# Substitutions in an antibody Fv against a Tenacibaculum phage protein

The target is an HK97 gp10 family phage protein from Tenacibaculum, possibly a single domain of it.

Target sequence: MATLKEQLDRVKKLNPTRISKILFDSIRSIEKDLIEINTENQLSEGVDSEGKRLFNKRTKRSVYSPLTEEISGGRKKAGTPYTLEDTGDFYKGFFIETKKDKAVFSSKDSKTPLLVAEYGEIFGLTDKNLEAVIQKKLLPLLQKEIRRTLGI

Starting Fv: VH: QVQLVQSGAEVKKPGASVKVSCKASGYTFTFFLINWVRQAPRQGLEWMGMIDPADGETRYAQKFKDRVTMTRDTSTSTVYMELSSLRSEDTAVYYCARSSPFFGSPGPLNYWGQGTLVTVSS VL: DIVMTQTPLSLSVTPGQPASISCRSSESLVDDEGRNALYWYLHKPGQPPQLLIYLASKRRSGVPDRFSGSGSGTDFTLKISRVEAEDVGVYYCMQSRNFPITFGGGTKVEIK

Backbone model:
């Protein structure tokens, strides 16, 4: 049992800057997992970051055409939902950047500006998946790190 | 890169227990589920159950629920599957396999361990 | 439990010829999001199973385009347009619509 003075000294270590650092360090530590959720569990299933089916705003379609299947050499099967995976370069370019107290998903692939323009909200976790990550996965990590900082 | 490394082959007598380990690396251990699947000689694949390493919650196939226990150690990123009251028909290769809880239904088993041969013989 | 029935039990195929494998489920595999929770694996002895097709029709990255999956509800098919020597093994369908996860009985594909 820590004394009251020791507990008060530990609480003083939890200023807003320190809490933000713990949060973003935790997010960096799970970056690959968050990217996997966005790509393999959402986009590859034809789902955008809002939980909606991927929809091309220019062509007004949500599935590949027979012509697209032929041109892609069969990688994009006609009648199946878009996934934005193609050769895999878009998925491979995914990263999370922490800026001004927020975490931003993006991709370094050269097609990224076109894909955003045509499909809209394709970066980030759906509300359902974000809630699951926060409550069941991220919060336990943060609580563990806060307890370590507080000595409890 | 995601990797699941299992403990080595085991030889057991009927009535004994076996505990197979599965060490995860290349991802956050508590974010994904670990499933166990076995294959007896000349038989198909059989799902035994799964564990969520975050809270230790388990789900077992009915066939095994009275004999199987799955546990995890988050400090070593390791899952354990213990099968008790072994019989000769439990001779099989046992696989651990990762799945995502972020799929709307139970998702695919997309990363597998190398397998562990357990032989039960008198 | 959802019973998965595969046919045929085995196929012997001349190299370069097509192969077709059927999988039937005892219940609909359509999940709450409208997806078919059906997966295809290839299992070669001494190796863990390999995921080929997920959600009935989507090829996993790196899987050759000669593999294709189709079907919905309770009836599913895996096709190999031109069988090659590296395609030899046992193919399994797997459902993950409900627990327990269940596999089909397997289809052995051989080159004759």
């Amino acid at each position: 049992m820590a004394t009251l003075k020791e507990q008060l000294d530990r609480v003083k270590k939890l200023n807003p800057t320190r809490i933000s650092k713990i949060l973003f360090d935790s997010i960096r530590s799970i970056e690959k997992d968050l990217i996997e959720i966005n790509t393999e569990n959402q986009l590859s299933e034809g789902v955008d970051s809002e939980g909606k089916r991927l929809f091309n705003k220019r062509t007004k379609r949500s599935v590949y055409s027979p012509l697209t299947e032929e041109i892609s050499g069969g990688r994009k099967k006609a009648g199946t939902p878009y996934t934005l995976e193609d050769t895999g370069d878009f998925y491979k370019g995914f990263f999370i950047e922490t800026k001004k107290d927020k975490a931003v998903f993006s991709s370094k692939d050269s097609k990224t500006p076109l894909l955003v323009a045509e499909y809209g909200e394709i970066f980030g976790l759906t509300d359902k998946n974000l809630e699951a990550v926060i409550q069941k996965k991220l919060l336990p990590l943060l609580q563990k790190e806060i307890r370590r900082t507080l000595g409890i | 890169q995601v990797q699941l490394v299992q403990s080595g082959a085991e030889v057991k007598k009927p009535g004994a227990s076996v505990k197979v380990s599965c060490k995860a690396s290349g991802y956050t251990f508590t974010f994904f589920l670990i499933n166990w699947v076995r294959q007896a000689p000349r038989q198909g694949l059989e799902w035994m159950g799964m564990i969520d390493p975050a809270d230790g919650e388990t789900r077992y196939a009915q066939k095994f629920k009275d004999r199987v226990t799955m546990t995890r150690d988050t400090s070593t990123s390791t899952v354990y599957m213990e099968l008790s009251s072994l019989r000769s028909e439990d001779t099989a290769v046992y696989y651990c396999a990762r799945s995502s809880p972020f799929f709307g239904s139970p998702g695919p088993l997309n990363y597998w361990g190398q397998g562990t041969l357990v032989t039960v013989s008198s | 439990d959802i019973v998965m029935t595969q046919t045929p039990l085995s196929l012997s195929v001349t190299p370069g010829q097509p192969a077709s494998i059927s999988c039937r489920s005892s219940e609909s595999l359509v999940d709450d999001e409208g997806r078919n929770a059906l997966y295809w694996y290839l299992h070669k002895p001494g190796q863990p199973p390999q995921l080929l097709i997920y959600l009935a029709s989507k090829r996993r990255s790196g899987v050759p385009d000669r593999f294709s999956g189709s079907g919905s509800g309770t009836d599913f098919t895996l096709k190999i347009s031109r069988v090659e020597a590296e395609d030899v093994g046992v193919y399994y369908c797997m459902q993950s619509r409900n627990f327990p996860i269940t596999f089909g009985g397997g289809t052995k594909v051989e080159i004759k």

The site combines helical stretches of the target, around I30 to E45 and N129 to K137, with neighboring loops. It offers hydrophobic side chains (I30, I37, V133), acids (D33, E36, E45) and lysines (K136, K137).

Binder residues are labelled VH or VL, and numbering is sequential along each chain. Each trial modifies the incumbent, the best design so far. Every structure and outcome here is computed, not measured.

1. What does VH A54L + VH F103S + VL S57K + VL I101A do? Result: predicted affinity is far lower, and the start remains the incumbent. VH A54 normally rests against target K137, and VH F103 against target N41 and E45, while the two VL positions make little or no contact. The variant has no reliable placement on the target. Crowding at VH 54 or loss of the aromatic ring could be responsible, but neither is tested alone.

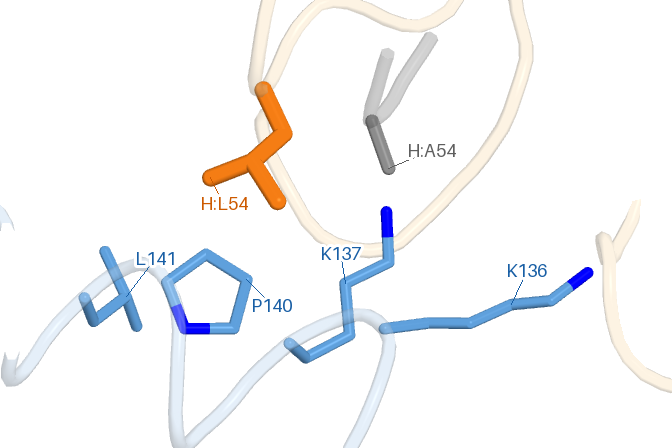
VH A54L near target K136, K137, P140 and L141, with the old side chain gray, the new one orange and target residues blue. These views use one predicted model apiece and draw its polar contacts as dashes; a bond that most other predictions lack is treated as absent in the text.

2. How does VH T28V fare? Result: the modelled interaction gets stronger, making this the new incumbent. In CDR-H1, valine swaps threonine's hydroxyl for a methyl. It gives up a side-chain hydrogen bond to target D33, keeps the backbone one, and extends its packing from target I30 to D33 and K137. That packing may explain the gain, though other contacts shift too: VH F31 reaches target K136, while VH T30 and D52 lose their polar links to target K137.

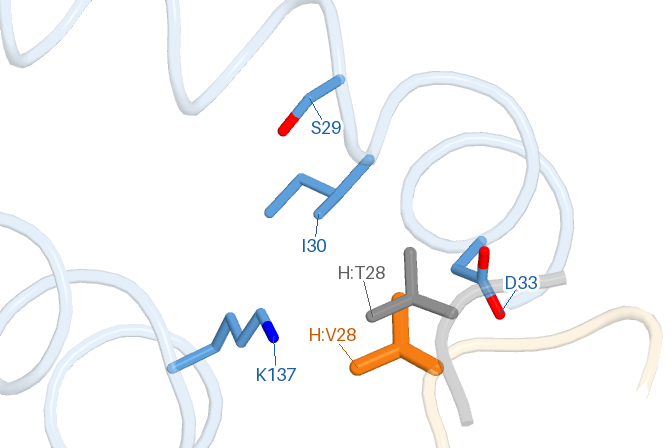
VH T28V with target S29, I30, D33 and K137.

3. What happens with VL K58Q? Result: predicted affinity is about the same, so the incumbent stays. This CDR-L2 lysine lies against target S44 and T83 and forms a salt bridge with E85. Glutamine only grazes the surface, which suggests that the bridge contributes little.

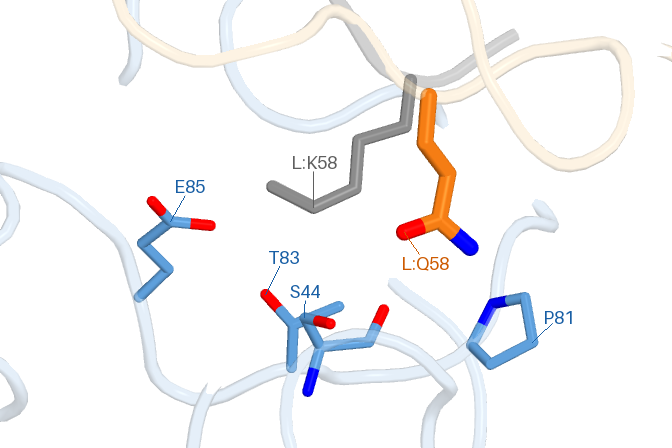
VL K58Q with target S44, P81, T83 and E85.

4. What about VH F31V + VH A54W + VH F102H + VL E33Y? Result: the predicted effect is strongly negative, and the set is dropped. In the incumbent, VH F31 and F102 both cover target I37 and V133, VH A54 meets target K136, and VL E33 has a backbone hydrogen bond with target R53. No convincing complex emerges for the variant. Making one phenylalanine smaller and the other more polar plausibly undermines the hydrophobic contact, though the four effects cannot be separated.

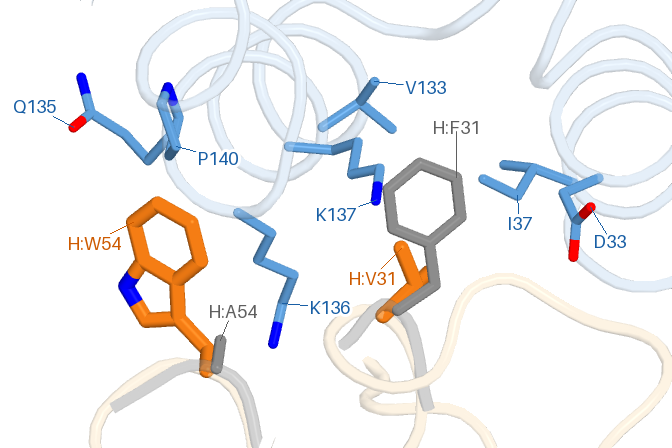
VH F31V + VH A54W, overlaid on the incumbent's pose, with target D33, I37, V133, K136 and K137.

5. How does VH Y27N + VH F102H + VL R35N + VL Y54H compare? Result: the modelled interaction gets much weaker, and the incumbent holds. VH Y27 and VL R35 only skim the target. By contrast, VH F102 in CDR-H3 nestles among target I37, N41, N129, A132 and V133, and framework residue VL Y54 hydrogen bonds to target S44. These two are the likelier causes, but the variant's geometry is too uncertain to tell.

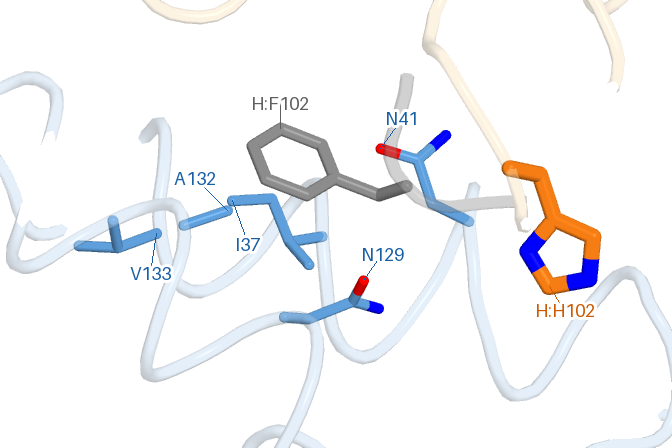
VH F102H, overlaid on the incumbent's pose, with target I37, N41, N129, A132 and V133.

6. What follows from VH V28T + VH F32W + VH S100P + VH F103Y? Result: the predicted effect is neutral, and nothing is carried forward. VH T28 regains its hydrogen bond to target D33. VH W32 also bonds to that aspartate and lies against target E36 and I37. VH P100 trades a hydrogen bond with target N41 for packing, while VH Y103 leaves target N41 and E45 for K136. Gains and losses may be cancelling.

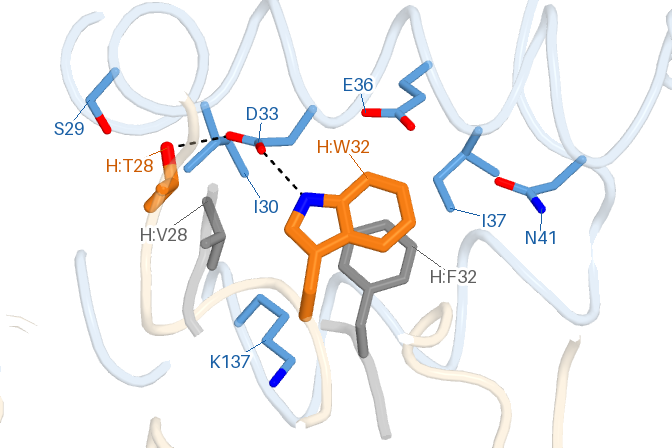
VH V28T + VH F32W with target I30, D33, E36, I37, N41 and K137.

7. What does VH G26Q + VH R98H + VH G104E + VL L55N do? Result: predicted affinity is much lower, so the incumbent stays. Beforehand, VH R98 forms a salt bridge with target E36, VL L55 leans on target E45, and VH G26 has a backbone hydrogen bond with target K32. VH G104 has no consistent partner. The variant cannot be placed with confidence. Losing the bridge may matter, as may replacing glycines, which allow unusual loop shapes.

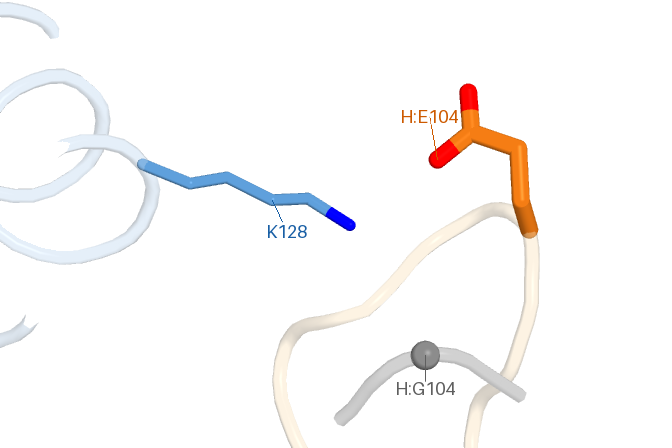
VH G104E, overlaid on the incumbent's pose, near target K128.

8. What is the effect of VH R98K? Result: the modelled interaction gets far weaker, and arginine is retained. Lysine keeps the positive charge that pairs with target E36, yet no dependable complex is predicted. Arginine's reach and its flat, hydrogen-bonding guanidinium group may be needed, either for the bridge or to support CDR-H3.

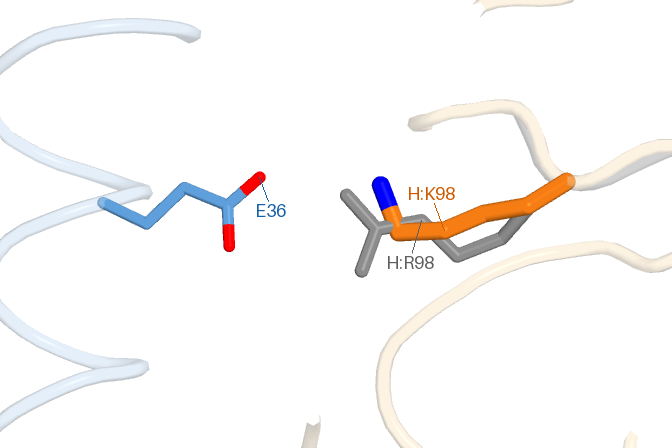
VH R98K, overlaid on the incumbent's pose, with target E36.

9. How does VH F31W fare? Result: the predicted effect is large and negative, leaving the incumbent in place. The phenylalanine spans both helical stretches, touching target I30, D33 and I37 on one side and V133, K136 and K137 on the other. With tryptophan, the Fv finds no clear binding position. The larger ring probably does not fit this space.

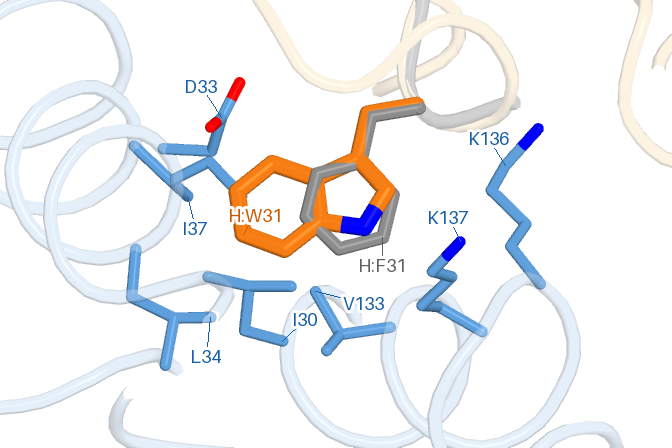
VH F31W, overlaid on the incumbent's pose, with target I30, D33, L34, I37, V133, K136 and K137.

10. What happens with VH F31E + VH D52Y + VH S100Q + VL R35Y? Result: predicted affinity is far lower, and none is kept. The set puts a charge where VH F31 meets hydrophobic surface and removes the VH D52 salt bridge to target K136. It also lengthens VH S100, which bonds to target N41, and replaces the lightly engaged VL R35. With no trustworthy structure for the variant, no single cause can be assigned.

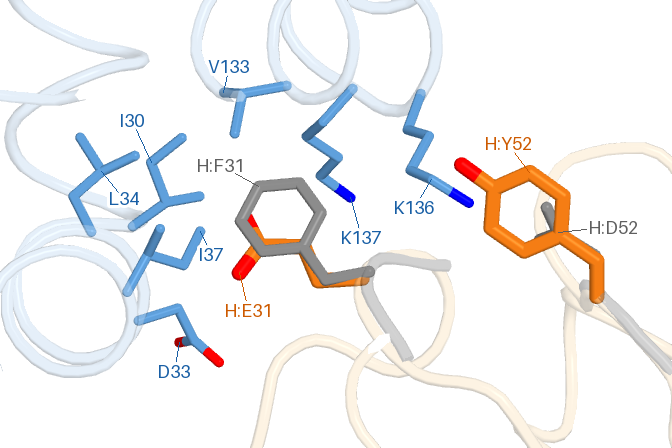
VH F31E + VH D52Y, overlaid on the incumbent's pose, with target I30, D33, I37, V133, K136 and K137.

11. What about VH S100N? Result: the modelled interaction gets much weaker, so the incumbent stands. Serine hydrogen bonds to target N41, and although asparagine is also polar, it yields no well-defined complex. Proline is tolerated in trial 6 without that bond, so the position seems to need compactness more than polarity.

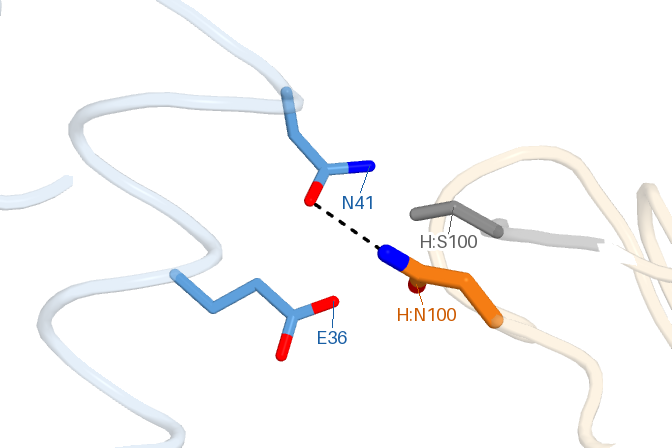
VH S100N with target E36 and N41.

12. How does VL K58R compare? Result: predicted affinity is essentially unchanged, and lysine stays. Arginine loses the salt bridge to target E85, keeps contact with T83 and hydrogen bonds to the P81 backbone. Together with trial 3, this suggests a position that accepts various long polar side chains.

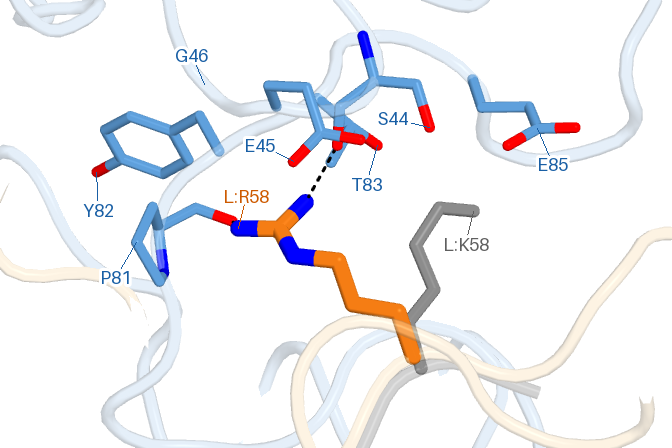
VL K58R with target S44, P81, T83 and E85.

13. What does VH F32W do alone? Result: predicted affinity is higher, and the variant becomes the incumbent. Phenylalanine only brushes target D33, E36 and N41. Tryptophan settles against target E36, I37 and N41 and hydrogen bonds to D33. Its broader ring and NH donor, which phenylalanine lacks, appear well suited to this partly acidic, partly hydrophobic patch.

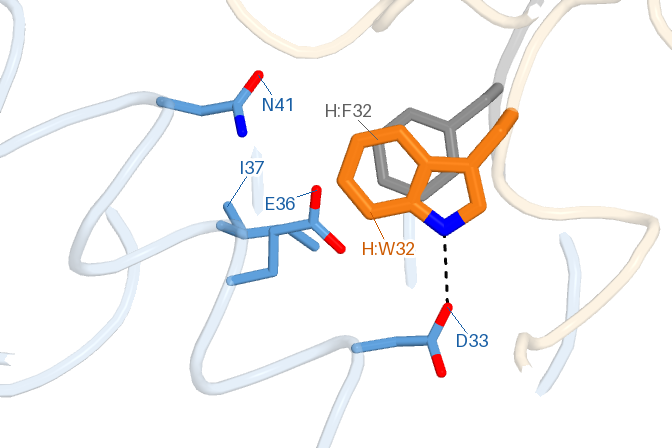
VH F32W with target D33, E36, I37 and N41.

14. What is the effect of VL R59Y? Result: the modelled interaction holds about steady, and the substitution is not adopted. The CDR-L2 arginine makes glancing contact with target G74 and R75. Tyrosine rests against target R75 and removes a positive charge beside a basic loop. The contacts do not explain why this brings no gain.

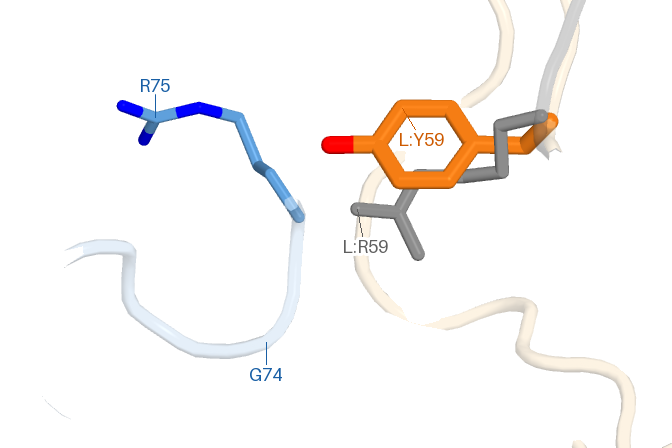
VL R59Y with target G74 and R75.

15. What happens with VH V28T + VH S100P + VL K58Q + VL R59Y? Result: the predicted effect is positive, and all four enter the incumbent. VH T28 exchanges valine's packing for a side-chain hydrogen bond to target D33, and VH P100 replaces the bond to target N41 with packing. VL Q58 keeps the lysine's current hydrogen bond to the target S44 backbone and adds contact with E45 and P81. VL Y59 bonds to the target R75 backbone and lies along R75 and K77. Elsewhere, VH F31 gains target L34 and I37 but loses K136. Both VL substitutions are neutral alone and neither VH change is isolated in this background, so the credit belongs to the combination.

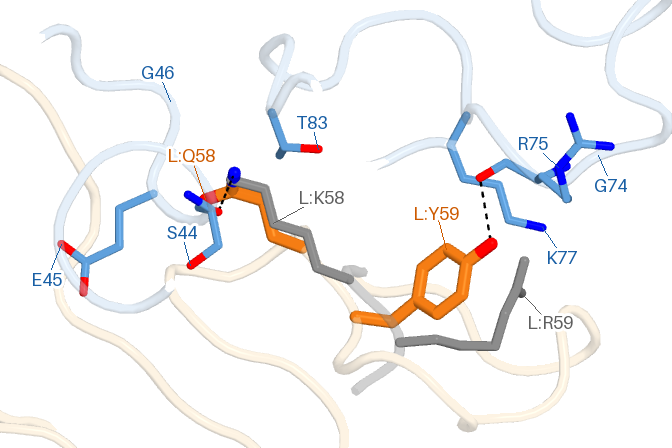
VL K58Q + VL R59Y with target S44, E45, G74, R75, K77 and T83.

The best design overall comes from trial 15. It differs from the start by VH F32W + VH S100P + VL K58Q + VL R59Y, with VH 28 back at threonine. Its predicted affinity is far higher than the start's, and its interface is modelled with moderate confidence.

Final Fv: VH: QVQLVQSGAEVKKPGASVKVSCKASGYTFTFWLINWVRQAPRQGLEWMGMIDPADGETRYAQKFKDRVTMTRDTSTSTVYMELSSLRSEDTAVYYCARSPPFFGSPGPLNYWGQGTLVTVSS VL: DIVMTQTPLSLSVTPGQPASISCRSSESLVDDEGRNALYWYLHKPGQPPQLLIYLASQYRSGVPDRFSGSGSGTDFTLKISRVEAEDVGVYYCMQSRNFPITFGGGTKVEIK

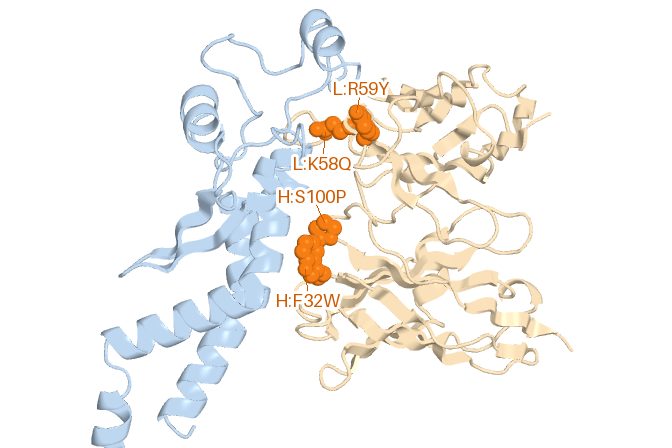
The whole final complex, with the target pale blue, the binder pale orange and side chains that differ from the start as orange spheres.

The predictions favor an aromatic center over the target helices: phenylalanine at VH 31 and 102 around target I37, and tryptophan at VH 32 to bond with target D33. Around it, the best design has matching charges, with VH R98 facing target E36, VL R35 facing target E45, and VH D52, D55 and E57 facing target K136. It also keeps VL Y54 and L55 against the target's S44 and E45 patch.

VH 100 appears to need a compact residue, serine or proline. The edges are more permissive, accepting threonine or valine at VH 28, a long polar side chain at VL 58, and arginine or tyrosine at VL 59. The predictions argue most directly against tryptophan at VH 31, lysine at VH 98 and asparagine at VH 100, however conservative those look. Small or charged residues at VH 31 and histidine at VH 102 also seem best avoided, though that evidence comes only from combined substitutions.